# Changing a minibinder against an ImmA/IrrE family metallo-endopeptidase

Target, from *Brevibacterium* (possibly a single domain): MYHPWNTLRDQPDLTLHWANLPPPFHAVTDGEAIWLHDRLLQVERRCALAHELVHVERGTHCVDDAEETRVRRITAQRLIDTGDLIDTLKWAHTVEEAADELWVTPAVLQDRLLALSPVEKAMINHAIQTAWHQEH

Starting binder: PRYYYTPRSERRRRREIEELLELAEDLMEDASQNANNGGNSEAARQFISIVAILAGFVLSYIRERMRS

Computed backbone of the complex, before any changes:
């Protein structure tokens, strides 16, 4: 499992702060500091920190819509690996149920589904086909 | 200067919902082809689960649009 708190810990020049950010912002960065909104759930903190770390890594703290989309998809791919996604999709019946199992927000789960590669789509289809041939 | 992210455009949000619908269609086509093989207990539940999750995102978007 990816732990963004460990990534943050490994970057001593990057500082973390807590602030009352205006809606809808959970976090912001200028590339040297990260501010997290002070009234987030634990899962929201995890996702917001991971998102800002991708911005810092890419050097993109002031961005257009296309770059924000790229950051969201990279973030979702880090937070949810392919195997865990496929295993969860085998049984979860609601967005909330799947997101809780994967320890992400519903928004991150959406981004992960939007980030599926053709290979990953084939893996999902193969898992469905395998289950159908195993009638035991 | 310190910057916030540009909020996601409504066109981008709509595009993303369209992409989720396309994903659901792709999975439904493959599931339909595989349903002819007879067994359907666990595979049907997995397919229903995936479609239910995708529908959940689409319905949430629609509800949000109806309030605005």
């Amino acid at each position: 499992m990816y732990h963004p708190w460990n990534t943050l810990r490994d970057q001593p020049d990057l500082t973390l702060h807590w602030a009352n950010l205006p809606p809808p912002f959970h976090a912001v960065t200028d590339g040297e500091a990260i501010w997290l909104h002070d009234r987030l759930l634990q899962v929201e903190r995890r996702c917001a920190l991971a998102h800002e770390l991708v911005h810092v890594e890419r050097g993109t703290h002031c961005v257009d819509d296309a770059e924000e989309t790229r950051v969201r998809r990279i973030t979702a791919q880090r937070l949810i690996d392919t195997g865990d996604l496929i295993d969860t999709l085998k049984w979860a019946h609601t967005v909330e149920e799947a997101a809780d199992e994967l320890w992400v927000t519903p928004a991150v789960l959406q981004d992960r589904l939007l980030a599926l590669s053709p290979v990953e789509k084939a893996m999902i289809n193969h898992a469905i086909q395998t289950a159908w041939h195993q009638e035991h | 200067p310190r910057y916030y992210y540009t909020p996601r455009s409504e066109r981008r949000r709509r595009r993303e919902i369209e992409e989720l619908l396309e994903l659901a269609e792709d999975l439904m086509e493959d599931a339909s082809q595989n349903a002819n093989n007879g067994g359907n207990s666990e595979a049907a539940r997995q397919f229903i689960s995936i479609v239910a999750i995708l529908a959940g995102f689409v319905l949430s978007y629609i509800r949000e649009r109806m309030r605005s």

All structures and binding outcomes here are computed predictions, not measurements.

## The opening loop and the helix faces

Q: Binder Y5, in the opening loop, hydrogen-bonds to target E52 and lies against H55. What does Y5→S do?

A: The design scores level with the start, which remains the running best. Serine only grazes these residues, so the tyrosine's contacts seem dispensable.

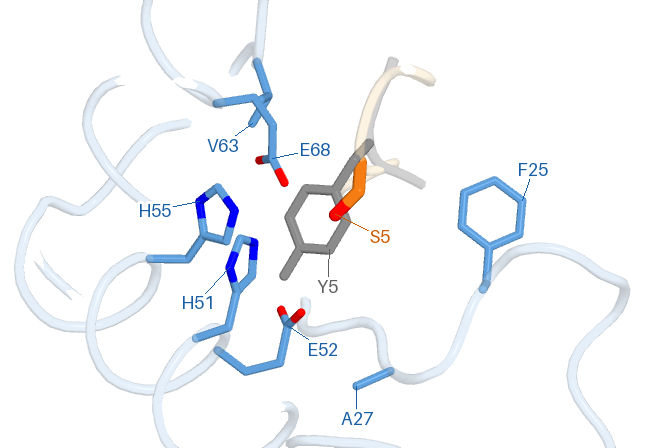
Y5→S near target E52 and H55, with the old side chain gray, the new one orange and target residues blue. In every panel, a dashed line is a polar contact in that particular model; a bond that most other predictions lack is treated as absent in the text.

Q: Loop residue Y3 brushes target V28, T29, H61 and C62, while F57, in helix 2, nestles among target V95, P106, L109, Q110 and L113. What about Y3→D with F57→P?

A: The pair scores far below the running best, with no reliable placement on the target. Proline probably disrupts the helix and vacates a hydrophobic pocket, though aspartate may share the blame.

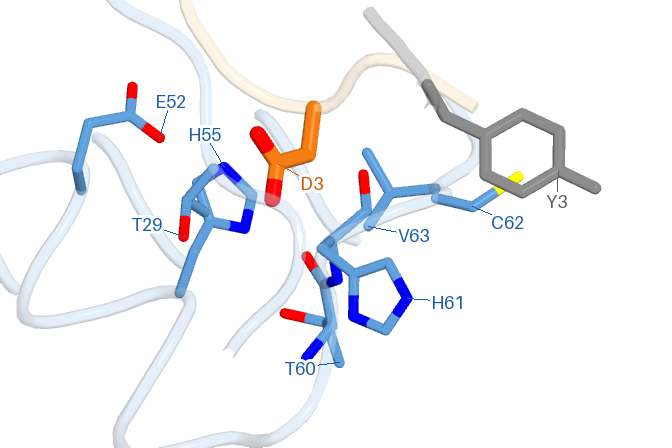
Y3→D, overlaid on the earlier pose, near target T29, H61 and C62.

Q: How does F57→W fare in that same pocket?

A: A much weaker binder is expected, and no convincing pose emerges. The indole may be too bulky for the space.

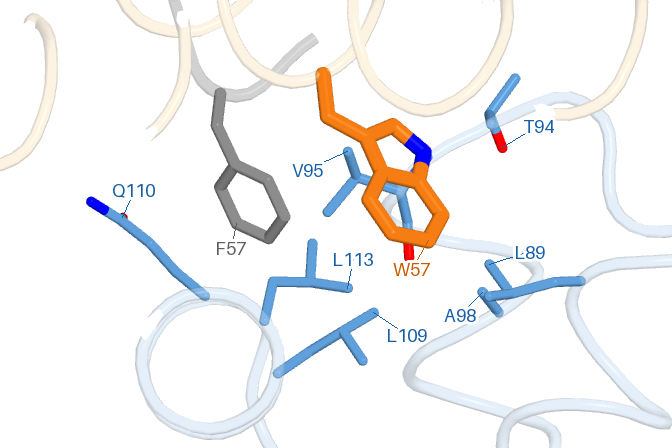
F57→W among target V95, L109, Q110 and L113.

Q: Loop residue T6 has no consistent target contact. What follows from T6→L?

A: The score hardly moves, and the change is dropped. Leucine reaches target F25, but binder Q46 loses target I128, perhaps offsetting any gain.

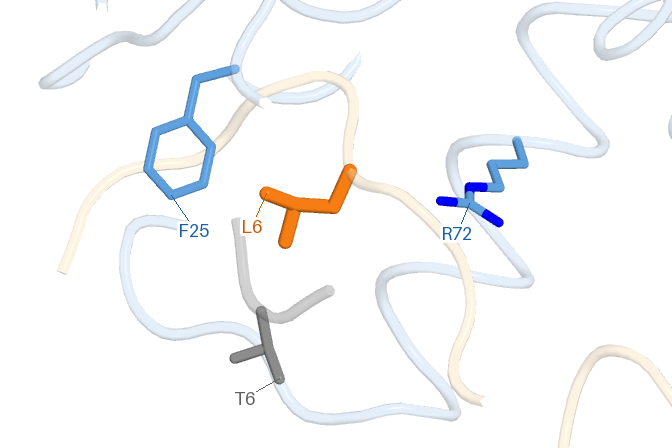
T6→L near target F25 and R72, with the old binder overlaid on the new pose.

Q: Back in the pocket around target V95 and L109, what does F57→T do?

A: It scores far below the running best and has no dependable pose. Threonine is small, polar and a poor helix former, so it probably cannot stand in for the ring.

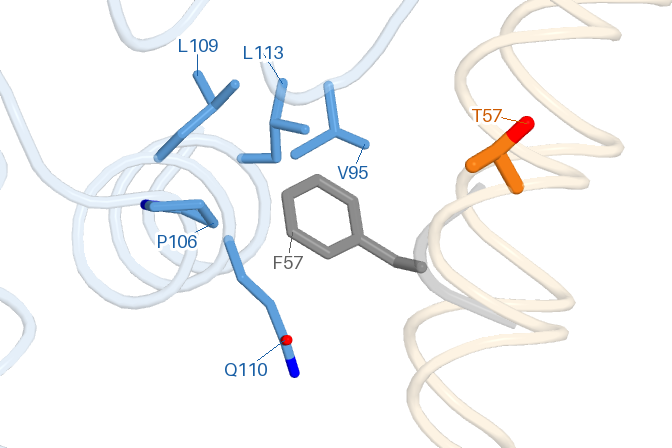
F57→T, overlaid on the earlier pose, near target V95, L109 and L113.

Q: L23, in helix 1, rests against target L113, L116 and K121. How does L23→H compare?

A: This design is expected to be a weaker binder. Histidine hydrogen-bonds to target K121 and the L114 backbone but leaves L113 and L116. Those bonds apparently do not repay the lost hydrophobic contact.

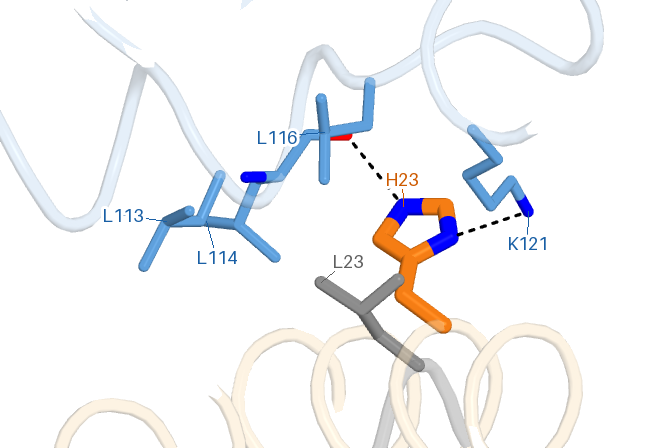
L23→H with target L113, L114, L116 and K121.

Q: Loop residue R8 lies against target R72, a like charge. What if R8→M accompanies F57→Y in the V95 pocket?

A: Together they score below the running best. Methionine only skims target R72, while tyrosine keeps most pocket contacts and hydrogen-bonds to the backbone of target P106 and Q110. Burying a hydroxyl may be costly, but the two effects cannot be separated.

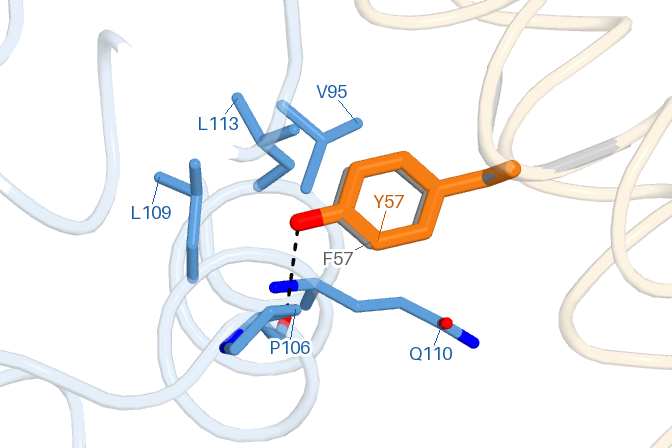
F57→Y among target V95, P106, L109, Q110 and L113.

## Around the target's last helix and nearby leucines

Q: N34, late in helix 1, touches target Q129. What comes of N34→Y?

A: It scores above the start and becomes the running best. Tyrosine hydrogen-bonds to Q129 and extends to target W132, and binder A31 now meets target I128. The larger ring probably covers surface that asparagine could not reach.

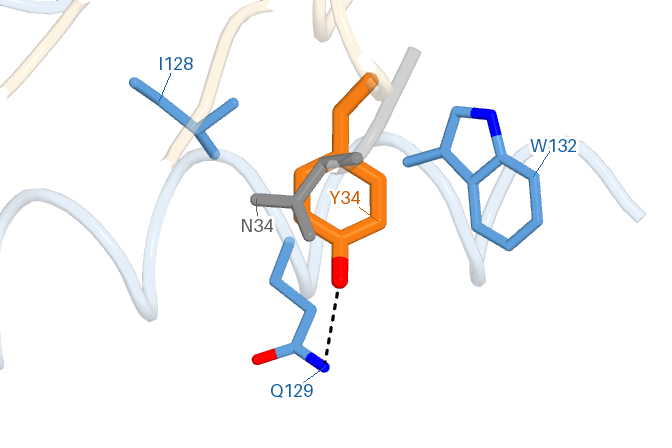
N34→Y beside target I128, Q129 and W132.

Q: With Y34 in place, R45 in helix 2 only grazes target K90. What does R45→E do?

A: Weaker binding is predicted. Glutamate merely brushes target W132, and binder A31, E42 and S49 lose contacts with target I128, A131 and W91, respectively. The position's own slight contacts do not explain the drop.

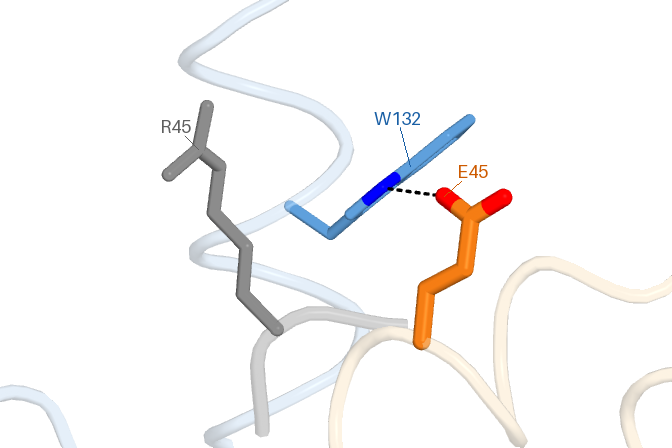
R45→E near target W132, with the old binder overlaid on the new pose.

Q: I50, in helix 2, sits against target L89. How does I50→M fare?

A: It roughly ties the running best and is not kept. Methionine retains L89 and adds target K90, I124 and I128, while binder A31 loses I128. The site seems to accept another hydrophobic shape without rewarding it.

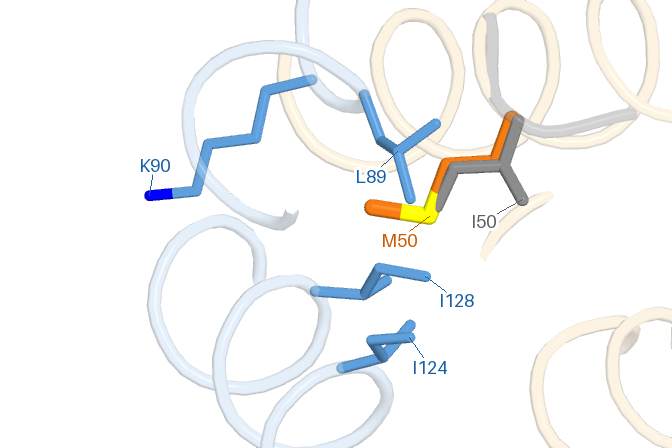
I50→M among target L89, K90, I124 and I128.

Q: One turn along, L54 makes only light contact with target L113. What about L54→N?

A: The score falls far below the running best, and the binder's placement becomes uncertain. Leucine may support the binder's own core, a role for which polar asparagine is poorly suited.

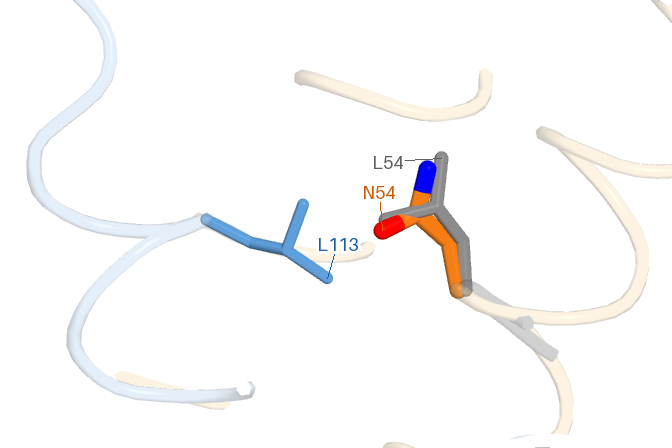
L54→N near target L113.

Q: In the running best, L23 leans on target L116 and K121. What follows from L23→E?

A: A much weaker binder is expected, with no trustworthy pose. Although glutamate could in principle pair with K121, this result and the histidine one suggest that the site needs a nonpolar side chain.

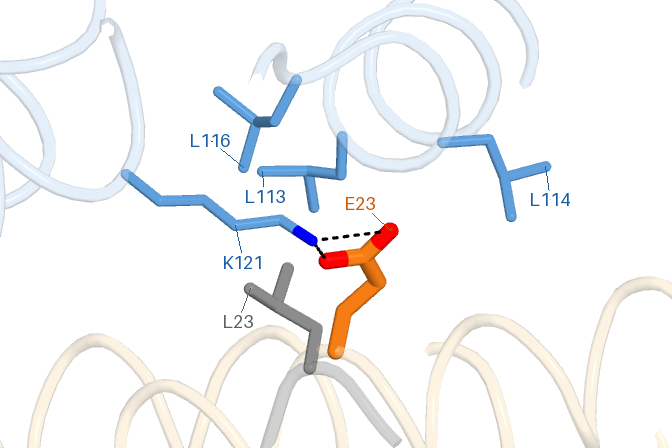
L23→E with target L113, L114, L116 and K121.

## Along both helices and the loop

Q: In helix 1, R12 forms a salt bridge with target D65 and a hydrogen bond with T69. E16 touches target L114, near the like-charged D111. What do R12→N and E16→H do together?

A: They score far below the running best. Asparagine hardly reaches D65, histidine still touches L114, and the opening loop rearranges its contacts. Weaker attachment at D65 may contribute, but neither change is tested alone.

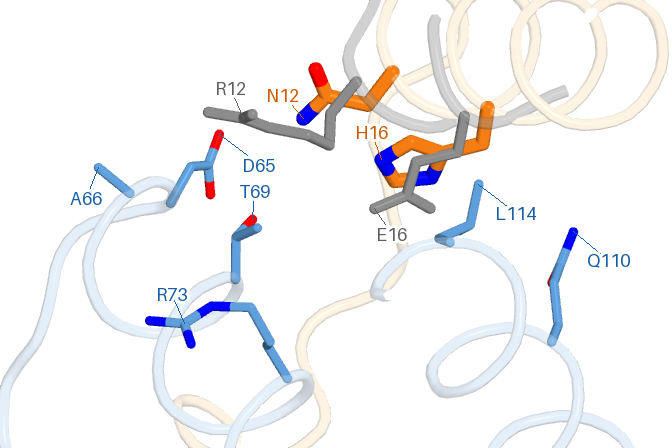
R12→N and E16→H near target D65, T69 and L114.

Q: L27, in helix 1, brushes target I124, N125 and I128. How does L27→F compare?

A: This design is expected to be a stronger binder and takes over as the running best. Phenylalanine settles against I124 and the pose shifts, giving binder D26 a salt bridge with target K121 as Y3 loses contacts. The ring probably fills space that leucine left open.

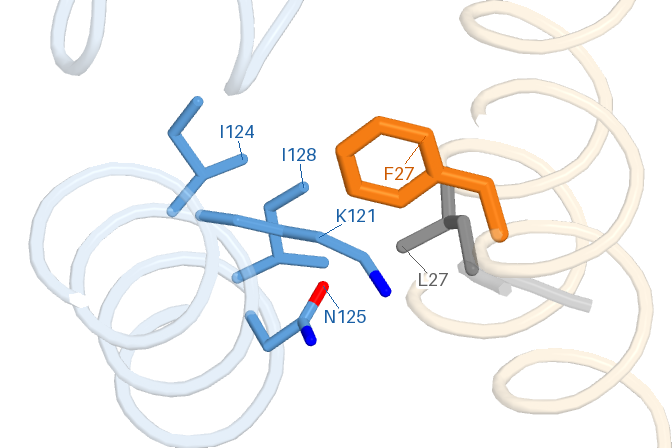
L27→F beside target K121, I124, N125 and I128.

Q: The binder now carries Y34 and F27. In its loop, R2 grazes target T29 and D30, and R8 lies against target E68 and R72. What about R2→Y with R8→E?

A: The score is about the same, so neither is kept. The pose shifts, with tyrosine skimming target F25 and glutamate skimming D65. Binder E16 gains a salt bridge with target R72 while S9 loses its hydrogen bond to D65, possibly an even trade.

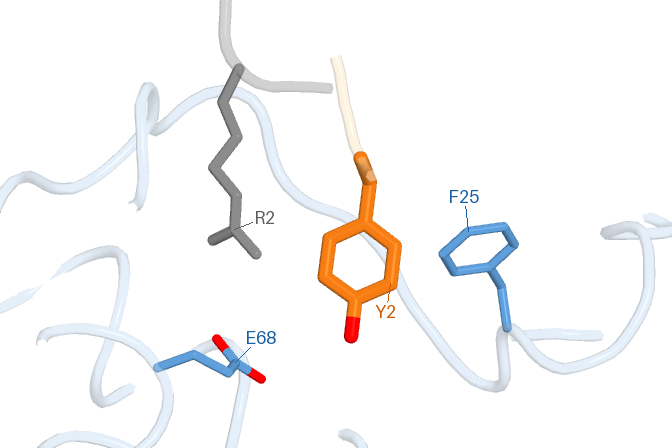
R2→Y near target F25 and E68, with the old binder overlaid on the new pose.

Q: Q46, in helix 2, hydrogen-bonds to the backbone of target L89 and A92 and touches K90, W91 and I128. What does Q46→Y do?

A: It scores below the running best. Tyrosine contacts target K90, A127, I128 and A131 but makes neither backbone bond, and the D26 salt bridge to target K121 disappears. Glutamine's amide probably suits that exposed backbone better than a ring does.

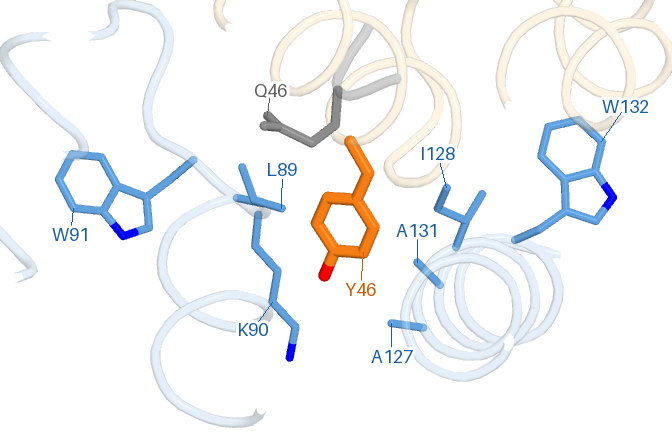
Q46→Y among target L89, K90, W91, A127, I128 and A131.

Q: F57 still occupies the pocket of target V95, P106, L109, Q110 and L113. What comes of F57→A?

A: Much weaker binding is predicted. Alanine touches only Q110. Since it favors helices, the likely cause is the emptied pocket.

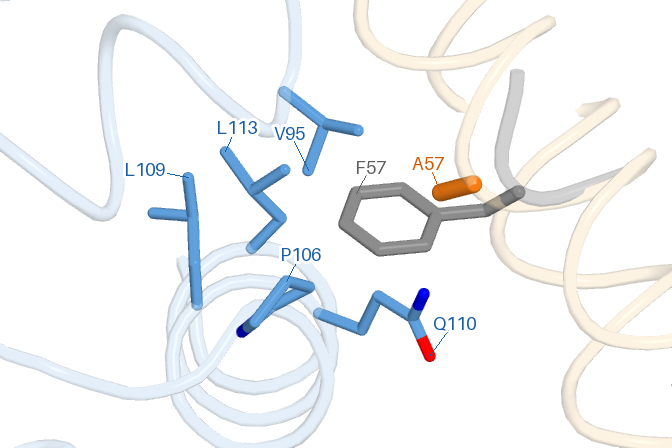
F57→A with target V95, P106, L109, Q110 and L113.

Q: I50 still rests on target L89. How does I50→E fare?

A: It scores far below the running best, and no credible pose is found. Given that methionine is tolerated, the problem is probably a charge pressed into hydrophobic surroundings.

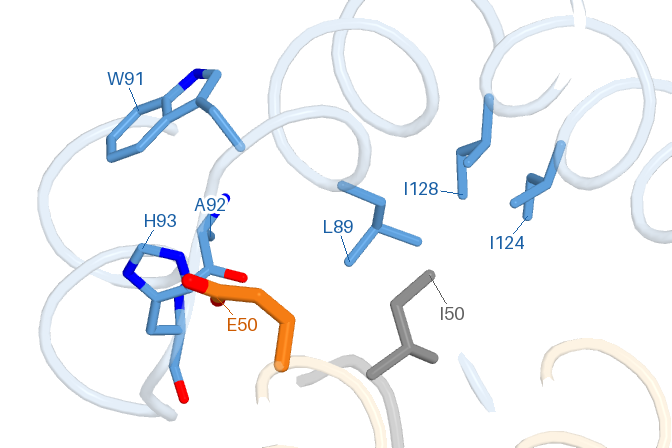
I50→E, overlaid on the earlier pose, near target L89, I124 and I128.

Q: Loop residue T6 brushes target V63, while R12 holds its salt bridge to target D65 and hydrogen bond to T69. What do T6→N and R12→T do?

A: The pair scores above the running best and replaces it. Asparagine grazes target F25, V63 and E68, and threonine hydrogen-bonds to D65. The salt bridge thus seems unnecessary, perhaps because a short polar contact suffices, but neither change can be credited alone.

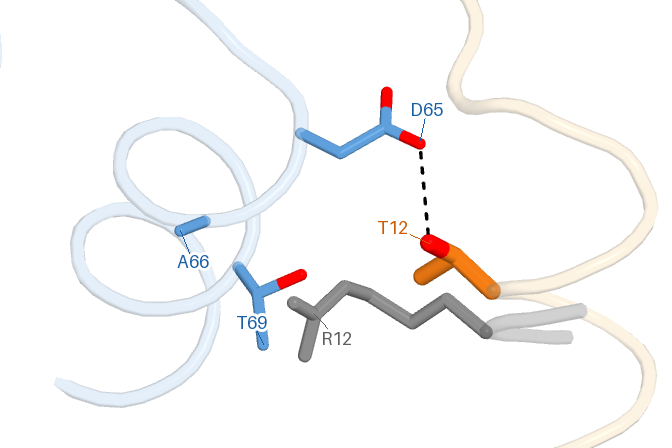
R12→T near target D65, A66 and T69.

## What the target asks of a binder

The best design overall carries N34→Y, L27→F, T6→N and R12→T. It scores far above the start, and its interface is predicted with confidence.

Final binder: PRYYYNPRSERTRRREIEELLELAEDFMEDASQYANNGGNSEAARQFISIVAILAGFVLSYIRERMRS

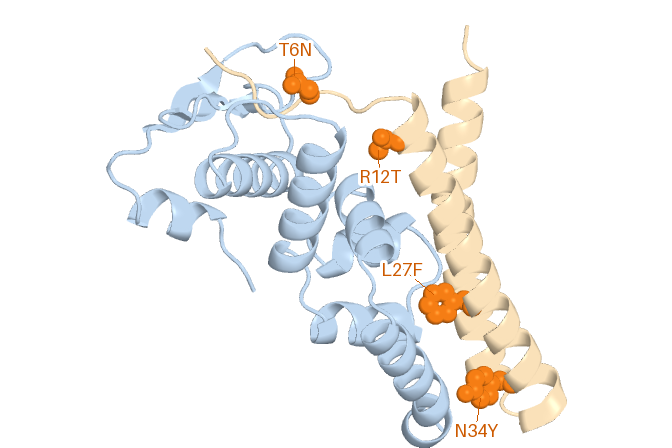
The final complex, with the target pale blue, the binder pale orange and side chains that differ from the start as orange spheres.

The predictions favor a hydrophobic center. Binder position 57 prefers phenylalanine in the pocket around target V95 and L109. Leucine suits position 23, against target L113 and L116, and position 54, beside L113. Position 50 takes isoleucine or methionine against target L89.

Along the target's last helix, aromatics are favored at binder positions 27 and 34: phenylalanine against I124 and tyrosine by N125 and Q129. Glutamine at 46 supplies hydrogen bonds to the target backbone, and threonine at 12, introduced with asparagine at 6, keeps one to target D65. The opening loop is more forgiving, notably at 5 and 6.

The predictions argue against polar or charged side chains at 23, 50 and 54, smaller or bulkier ones at 57, glutamate at 45 and tyrosine at 46.